# Mutational analysis of a minibinder against a metal-sensitive transcriptional regulator

The target was a metal-sensitive transcriptional regulator from Micrococcaceae.

Target sequence: MENFMVQITGLESDPEAKKKIINRLRRAHGQLAAVIGAVEDDAHCAEIVQQLSAVSKAVDRAGFLVISSALQECMAEDEIDDDNVAQLEKLFLSFA

Starting binder sequence: FEEVLERYRRKLEAAGEREGREALLLIMRYQVEAFSVGERAYDVVEELAEEAEGEEEEEEVEEERAEVYAYEDSVIELTRAAARAYLASLQ

Here is the predicted structure of the unmutated complex.
């Protein structure tokens, strides 16, 4: 488990933010399971792609919640550590 | 939601007029503000979903959820465009 991610989004972060992140991830997970089922049932390619597009968007929304929560925590500090901000910048750019 | 998105778009344009790291920091700050609006709306919808009874109420909740998702998707799209423009400016 990465120390940076645990510090920002994991056990040390707001328990409500963690719960919300998990909720969004579970929704995306359920949608992906439905896509797997559709492929097993020989659903038409267009249908599979549409469902997969919805999964991609659900993952994106979950990822942005993670990033937004981490940034919100960092920005709430009276002192901004340049090393932490630089790490968040890299994460933001890699995910965005 | 459309007024909020238009305000966000204008803020991202203003951030793009800055140089270097300052532009990125503003993009990140504005993104937090814009996404937080969606998060609060999402919370309201989830509370309604817990209270929904019957197919009619469940359908109304799904419509509300779809509107929140559309907003959040738009915020993400605008944010990605700004991040890509920033990366291009580094070259």
């Amino acid at each position: 488990m990465e120390n940076f991610m645990v510090q920002i989004t994991g056990l040390e972060s707001d328990p409500e933010a963690k719960k919300k992140i998990i909720n969004r991830l579970r929704r995306a997970h359920g949608q992906l399971a439905a896509v797997i089922g559709a492929v097993e049932d020989d659903a038409h390619c267009a249908e599979i792609v549409q469902q997969l597009s919805a999964v991609s968007k659900a993952v994106d929304r979950a990822g942005f919640l993670v990033i937004s929560s981490a940034l919100q925590e960092c920005m709430a500090e009276d002192e901004i550590d340049d090393d932490n901000v630089a790490q968040l910048e890299k994460l933001f750019l890699s995910f965005a | 939601f459309e007024e909020v998105l238009e305000r966000y778009r204008r803020k991202l344009e203003a951030a793009g007029e800055r140089e270097g790291r300052e532009a990125l920091l503003l993009i990140m700050r504005y993104q937090v503000e814009a996404f937080s609006v969606g998060e609060r709306a999402y919370d309201v919808v989830e509370e309604l979903a817990e209270e929904a009874e019957g197919e009619e109420e469940e359908e109304e909740v799904e419509e509300e959820r779809a509107e929140v998702y559309a907003y959040e998707d738009s915020v993400i799209e605008l944010t990605r465009a700004a991040a890509r423009a920033y990366l291009a400016s580094l070259q």

All structures and binding outcomes were predicted, and none was measured.

## 1. D73→L

In the starting design, the first reference, binder D73 formed a salt bridge with target R61. The D73→L variant was predicted to bind less strongly. Leucine lay against target K57 but could not pair with R61, which probably explained the loss.

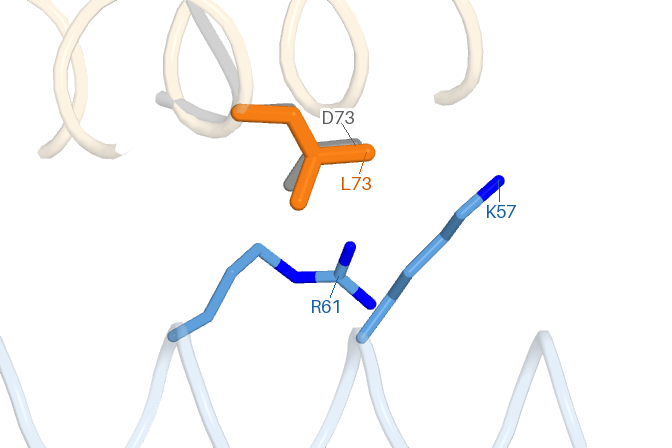
D73→L beside target K57 and R61, with the old side chain gray, the new one orange and target residues blue. Throughout, dashed lines are the polar contacts of just the one model drawn; the text counts only contacts that most of the models share.

## 2. E72→D/D73→W

Binder E72 paired with target R24, and its neighbor D73 with target R61. In silico, E72→D/D73→W lowered affinity. D72 reached both arginines, while W73 rested on target K57. A second hydrophobic residue at 73 thus appeared a poor substitute for the acid, although the mutations were not separated.

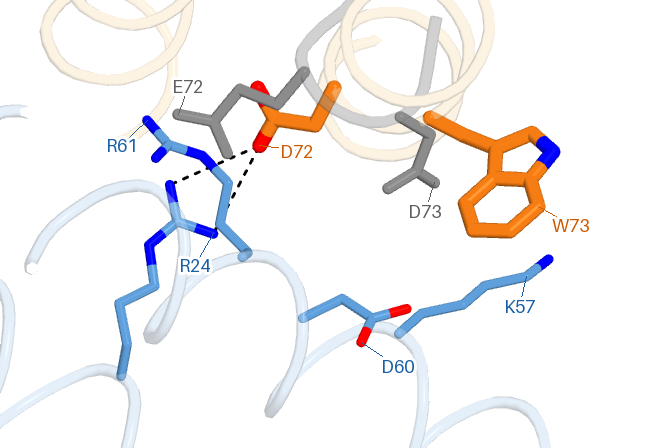
E72→D/D73→W with target R24, K57, D60 and R61.

## 3. D73→M/I76→T/L87→A

On binder helix 3, D73 paired with target R61, I76 lay against target D60, R61 and F64, and L87 met target L93. Predicted affinity after D73→M/I76→T/L87→A was greatly reduced. T76 retained only F64, and M73 and A87 scarcely reached the target. Shrinking two hydrophobic side chains probably compounded the loss of the D73 salt bridge.

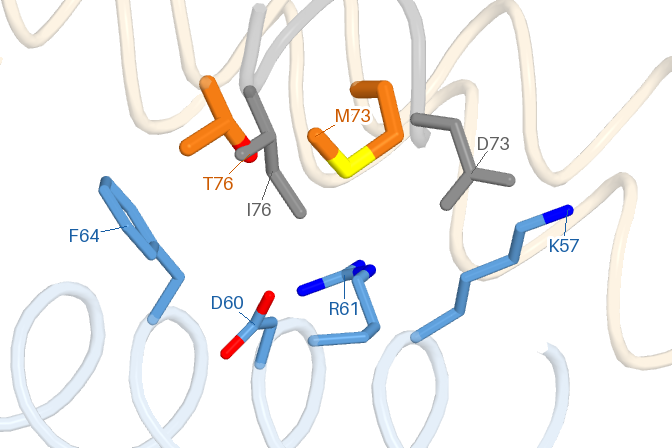
I76→T and D73→M with target K57, D60, R61 and F64.

## 4. R21→F/E39→Q/R80→K

Salt bridges joined binder R21 to target E89, E39 to target K20 and R24, and R80 to target D60. With R21→F/E39→Q/R80→K, modelled binding held roughly steady, and the reference was retained. F21 made no lasting contact, but Q39 hydrogen-bonded to R24, and K80 kept the D60 bridge while touching target F64 and F95. New contacts from binder helix 1 may also have compensated.

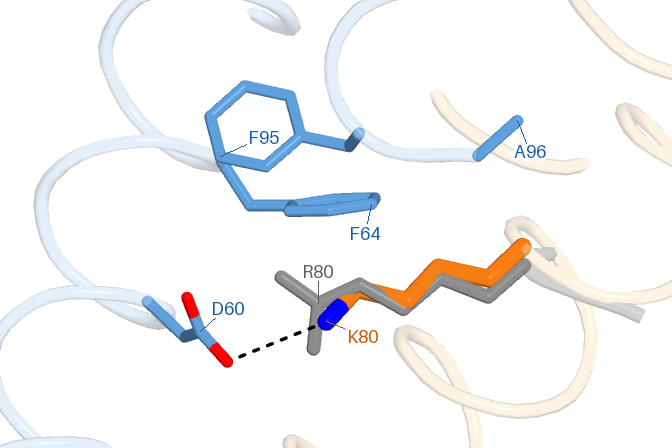
R80→K with target D60, F64, F95 and A96.

## 5. L25→Q/E46→R

Binder L25 only grazed target V85 and E89, as E46 did target N23 and R27. The L25→Q/E46→R variant was expected to bind about as strongly and was not kept. Q25 gained a hydrogen bond to E89, perhaps offset by binder R21 losing its packing against that residue. R46 remained peripheral.

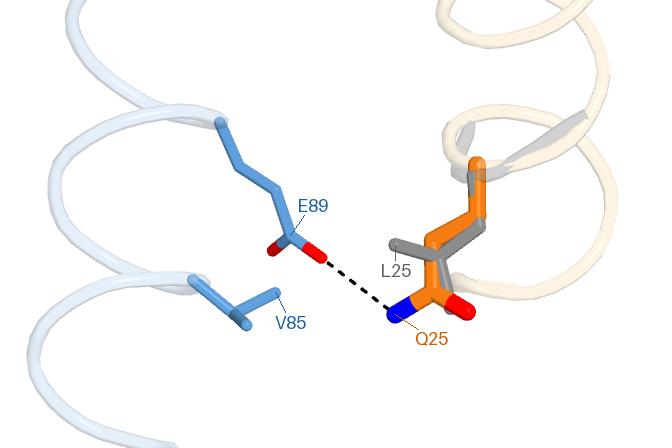
L25→Q with target V85 and E89.

## 6. L25→R/E39→G/R65→F

Binder L25 was marginal, E39 bridged target K20 and R24, and R65 lay against the like-charged target R27. In silico, L25→R/E39→G/R65→F left affinity essentially unaltered, and the reference stood. R25 paired with target E89, whereas G39 and F65 made little contact. The new pair and relief of repulsion may have balanced the lost bridges.

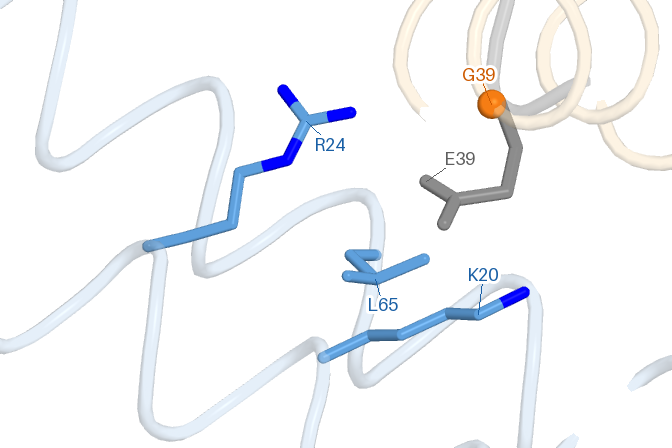
E39→G with target K20, R24 and L65.

## 7. Y8→F/Q31→R/Y69→D

Binder Y8 had no stable partner, Q31 lay against target F64 and F92, and Y69 hydrogen-bonded to target R27 and touched R61. Computed affinity after Y8→F/Q31→R/Y69→D fell sharply. F8 stayed unengaged, R31 kept only F64, and D69 hardly reached R61. A charge beside the aromatic patch, the loss of tyrosine 69, or both could have been responsible.

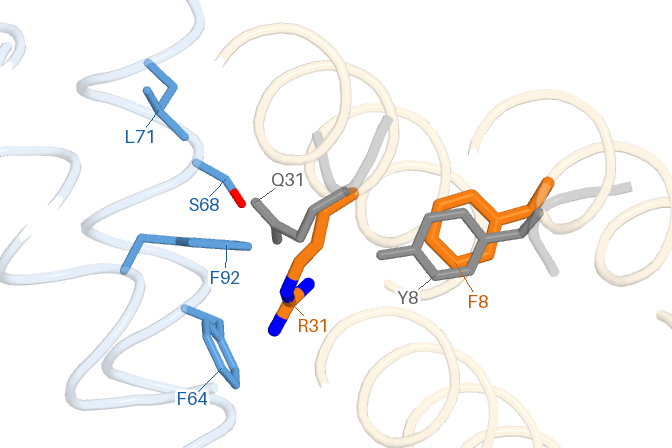
Q31→R and Y8→F with target F64, S68, L71 and F92.

## 8. Q31→H/E39→S/Y69→D

Binder Q31 contacted target F64 and F92, while E39 and Y69 faced the target's basic residues. With Q31→H/E39→S/Y69→D, predicted binding improved, and this variant became the reference. H31 kept both phenylalanines and hydrogen-bonded to target S68, D69 now paired with target R61, and S39 made little contact. Histidine's flat, polar ring plausibly suited the site, although no mutation was isolated. Y69→D was evidently tolerable in this context.

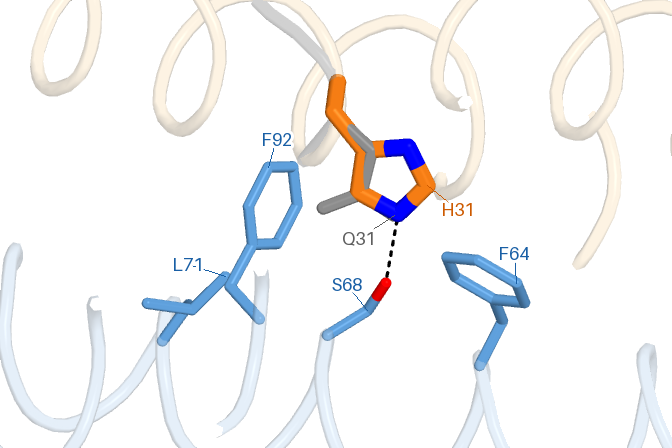
Q31→H with target F64, S68, L71 and F92.

## 9. A83→R

Binder A83 only brushed target L93 and A96. The A83→R variant was predicted to bind more strongly and became the reference. Arginine lay along target F92 and L93 and hydrogen-bonded to the backbone of F92, F95 and A96. Its long side chain probably capped the carbonyl groups exposed where the target's last helix ended.

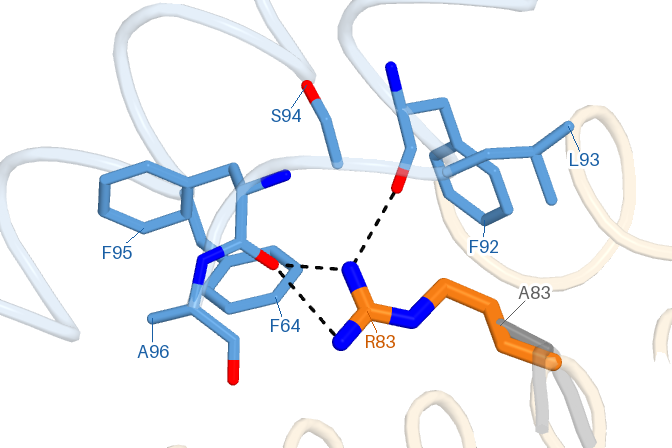
A83→R with target F64 and F92 through A96.

## 10. L24→E/L25→M/R29→D

Binder L24 sat against target E89, F92 and L93, L25 was peripheral, and R29 touched target M75. In silico, L24→E/L25→M/R29→D lowered affinity substantially. E24 lost F92 and lay near the like-charged E89, while M25 and D29 made only glancing contacts. Exchanging hydrophobic packing for repulsion was a likely contributor.

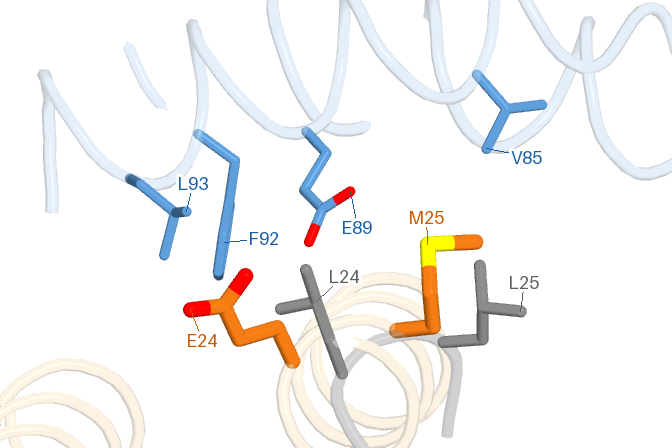
L24→E and L25→M with target V85, E89, F92 and L93.

## 11. R65→Q/E72→R/R83→Y

Binder R65 lay near target R27, E72 paired with target R24, and R83 held the target's C-terminal backbone. Predicted affinity after R65→Q/E72→R/R83→Y was greatly reduced. The complex could not be modelled reliably, so no contacts were available to explain this. Placing arginine near target R24 and R61 while removing the cap was a plausible cause.

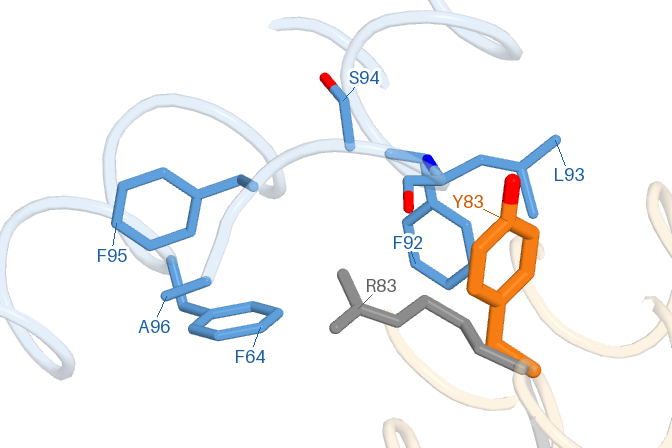
R83→Y laid onto the reference pose, with target F64 and F92 through A96.

## 12. E72→L

Binder E72 both bridged to target R24 and leaned on target R61. With E72→L, modelled binding weakened. Leucine preserved the R61 contact but not the bridge, suggesting that the negative charge itself mattered here.

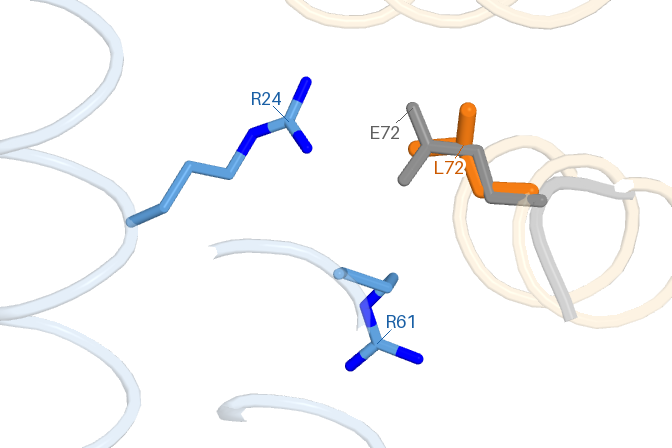
E72→L with target R24 and R61.

## 13. R21→Y/D69→S/R80→Q

Binder R21, D69 and R80 formed salt bridges with target E89, R61 and D60, respectively. The R21→Y/D69→S/R80→Q variant was expected to bind far less strongly. Y21 rested on target V85 and E89, S69 scarcely met R61, and Q80 contacted target F64 and the F95 backbone. These neutral contacts apparently could not replace three ion pairs.

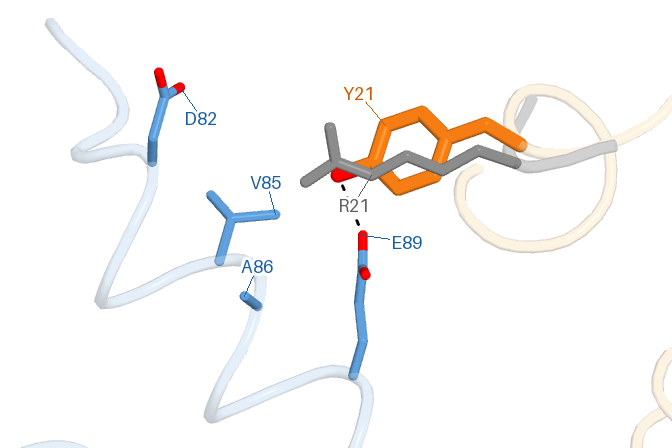
R21→Y with target D82, V85, A86 and E89.

## 14. L25→F/R83→K/Y86→S

Binder L25 was marginal, R83 bonded to the backbone of target F92, F95 and A96, and Y86 covered target L93. In silico, L25→F/R83→K/Y86→S lowered affinity markedly. F25 and S86 had no stable contacts, and both K83 and binder R80 lacked the bond to A96. Less complete capping and lost packing on L93 may both have contributed.

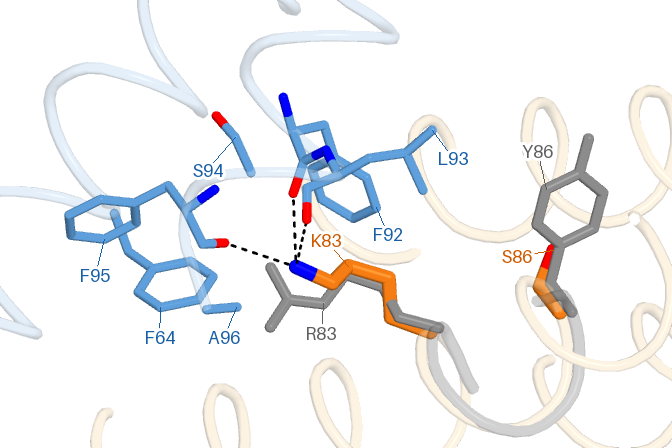
R83→K and Y86→S with target F64 and F92 through A96.

## 15. E46→D/R80→Y

Binder E46 grazed target R27, while R80 paired with target D60 and bonded to the A96 backbone. Computed affinity after E46→D/R80→Y improved, making this variant the reference. D46 hydrogen-bonded to target N23, and Y80 hydrogen-bonded to D60 while lying against target F64 and A96. Binder E62 also gained a bridge to R27. Tyrosine may have suited this mixed polar and nonpolar surface, but either mutation could have produced the gain.

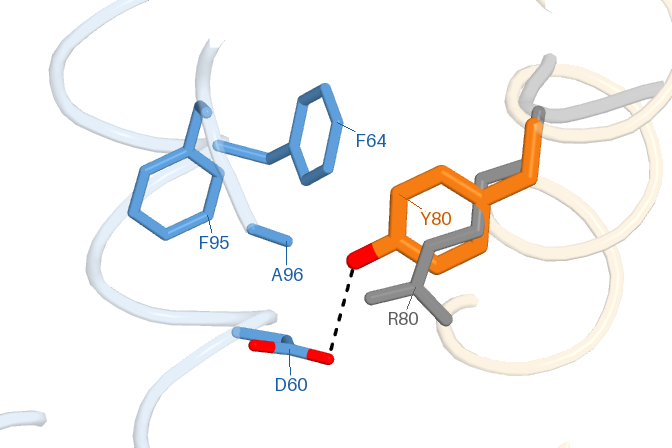
R80→Y with target D60, F64, F95 and A96.

## 16. L25→R/F35→Q/Y80→R

Binder L25 bordered target E89, F35 lay on target F64 and L65, and Y80 engaged target D60, F64 and A96. With L25→R/F35→Q/Y80→R, predicted binding weakened greatly. The arginines paired with E89 and D60, but positions 35 and 80 both lost F64. Q35 bonded to target S68, which lost its bond to binder H31. Added salt bridges apparently did not make up for the aromatic packing.

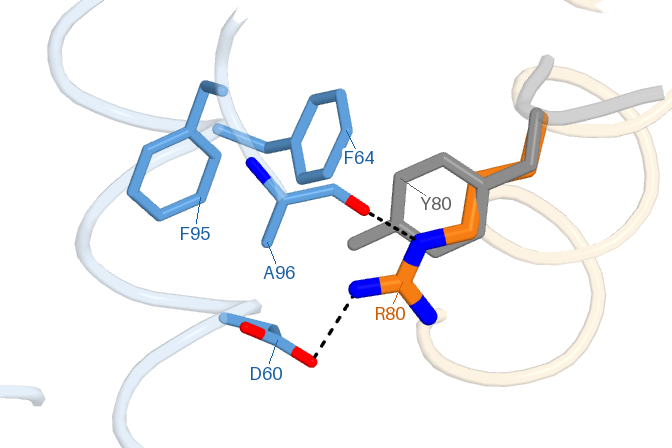
Y80→R with target D60, F64, F95 and A96.

## 17. E19→P/F35→M

Binder E19 occupied a loop without lasting target contact, and F35 covered target F64 and L65. The E19→P/F35→M variant was predicted to bind much less strongly. P19 remained unengaged, M35 exchanged L65 for target S68, and binder H31 again lost its S68 bond. This suggested a preference for the ring at 35, although proline may also have strained the loop.

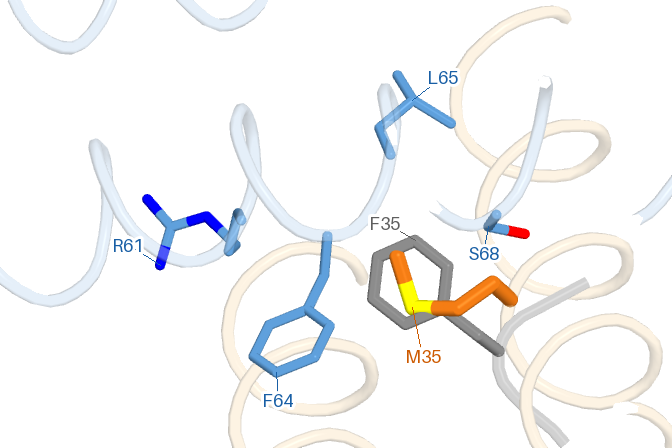
F35→M with target R61, F64, L65 and S68.

## The final design and the target's preferences

Variant 15 was the best overall and was predicted to bind far better than the start. It carried Q31→H/E39→S/E46→D/Y69→D/R80→Y/A83→R.

Final binder sequence: FEEVLERYRRKLEAAGEREGREALLLIMRYHVEAFSVGSRAYDVVDELAEEAEGEEEEEEVEEERAEVDAYEDSVIELTYAARRAYLASLQ

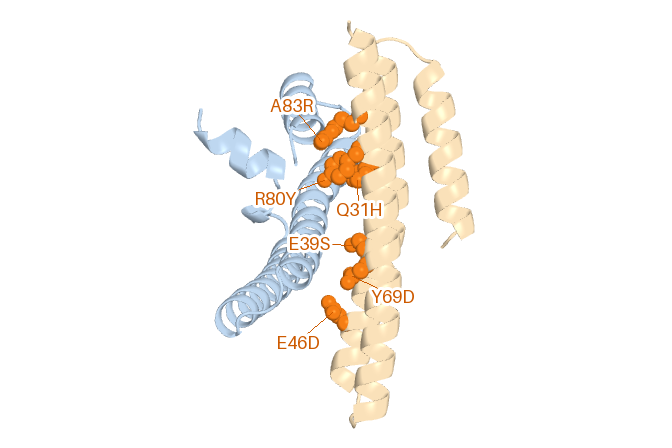
The final complex, with the target pale blue, the binder pale orange and side chains differing from the start as orange spheres.

The predictions favored a hydrophobic center, with binder L24, F35, I76, Y86 and L87 covering target F64, L65, F92 and L93. Binder I27, M28, V32 and T79 extended this surface but were never varied. Rings able to both pack and hydrogen-bond appeared to suit positions 31 and 80, although H31 and Y80 arrived with other mutations. Arginine at 83, reaching the target's C-terminal backbone, was the only gain isolated by a single mutation.

Opposite target R24 and R61, the predictions favored acids at binder positions 72 and 73 and, less certainly, 69. Positions 25, 39 and 46 appeared more permissive. They disfavored replacing the acids at 72 or 73 with hydrophobic residues and, on the evidence of combined mutations, placing an acid at 24 or arginine at 31 or 72, replacing F35 or R83, or shrinking the side chains at 76, 86 and 87.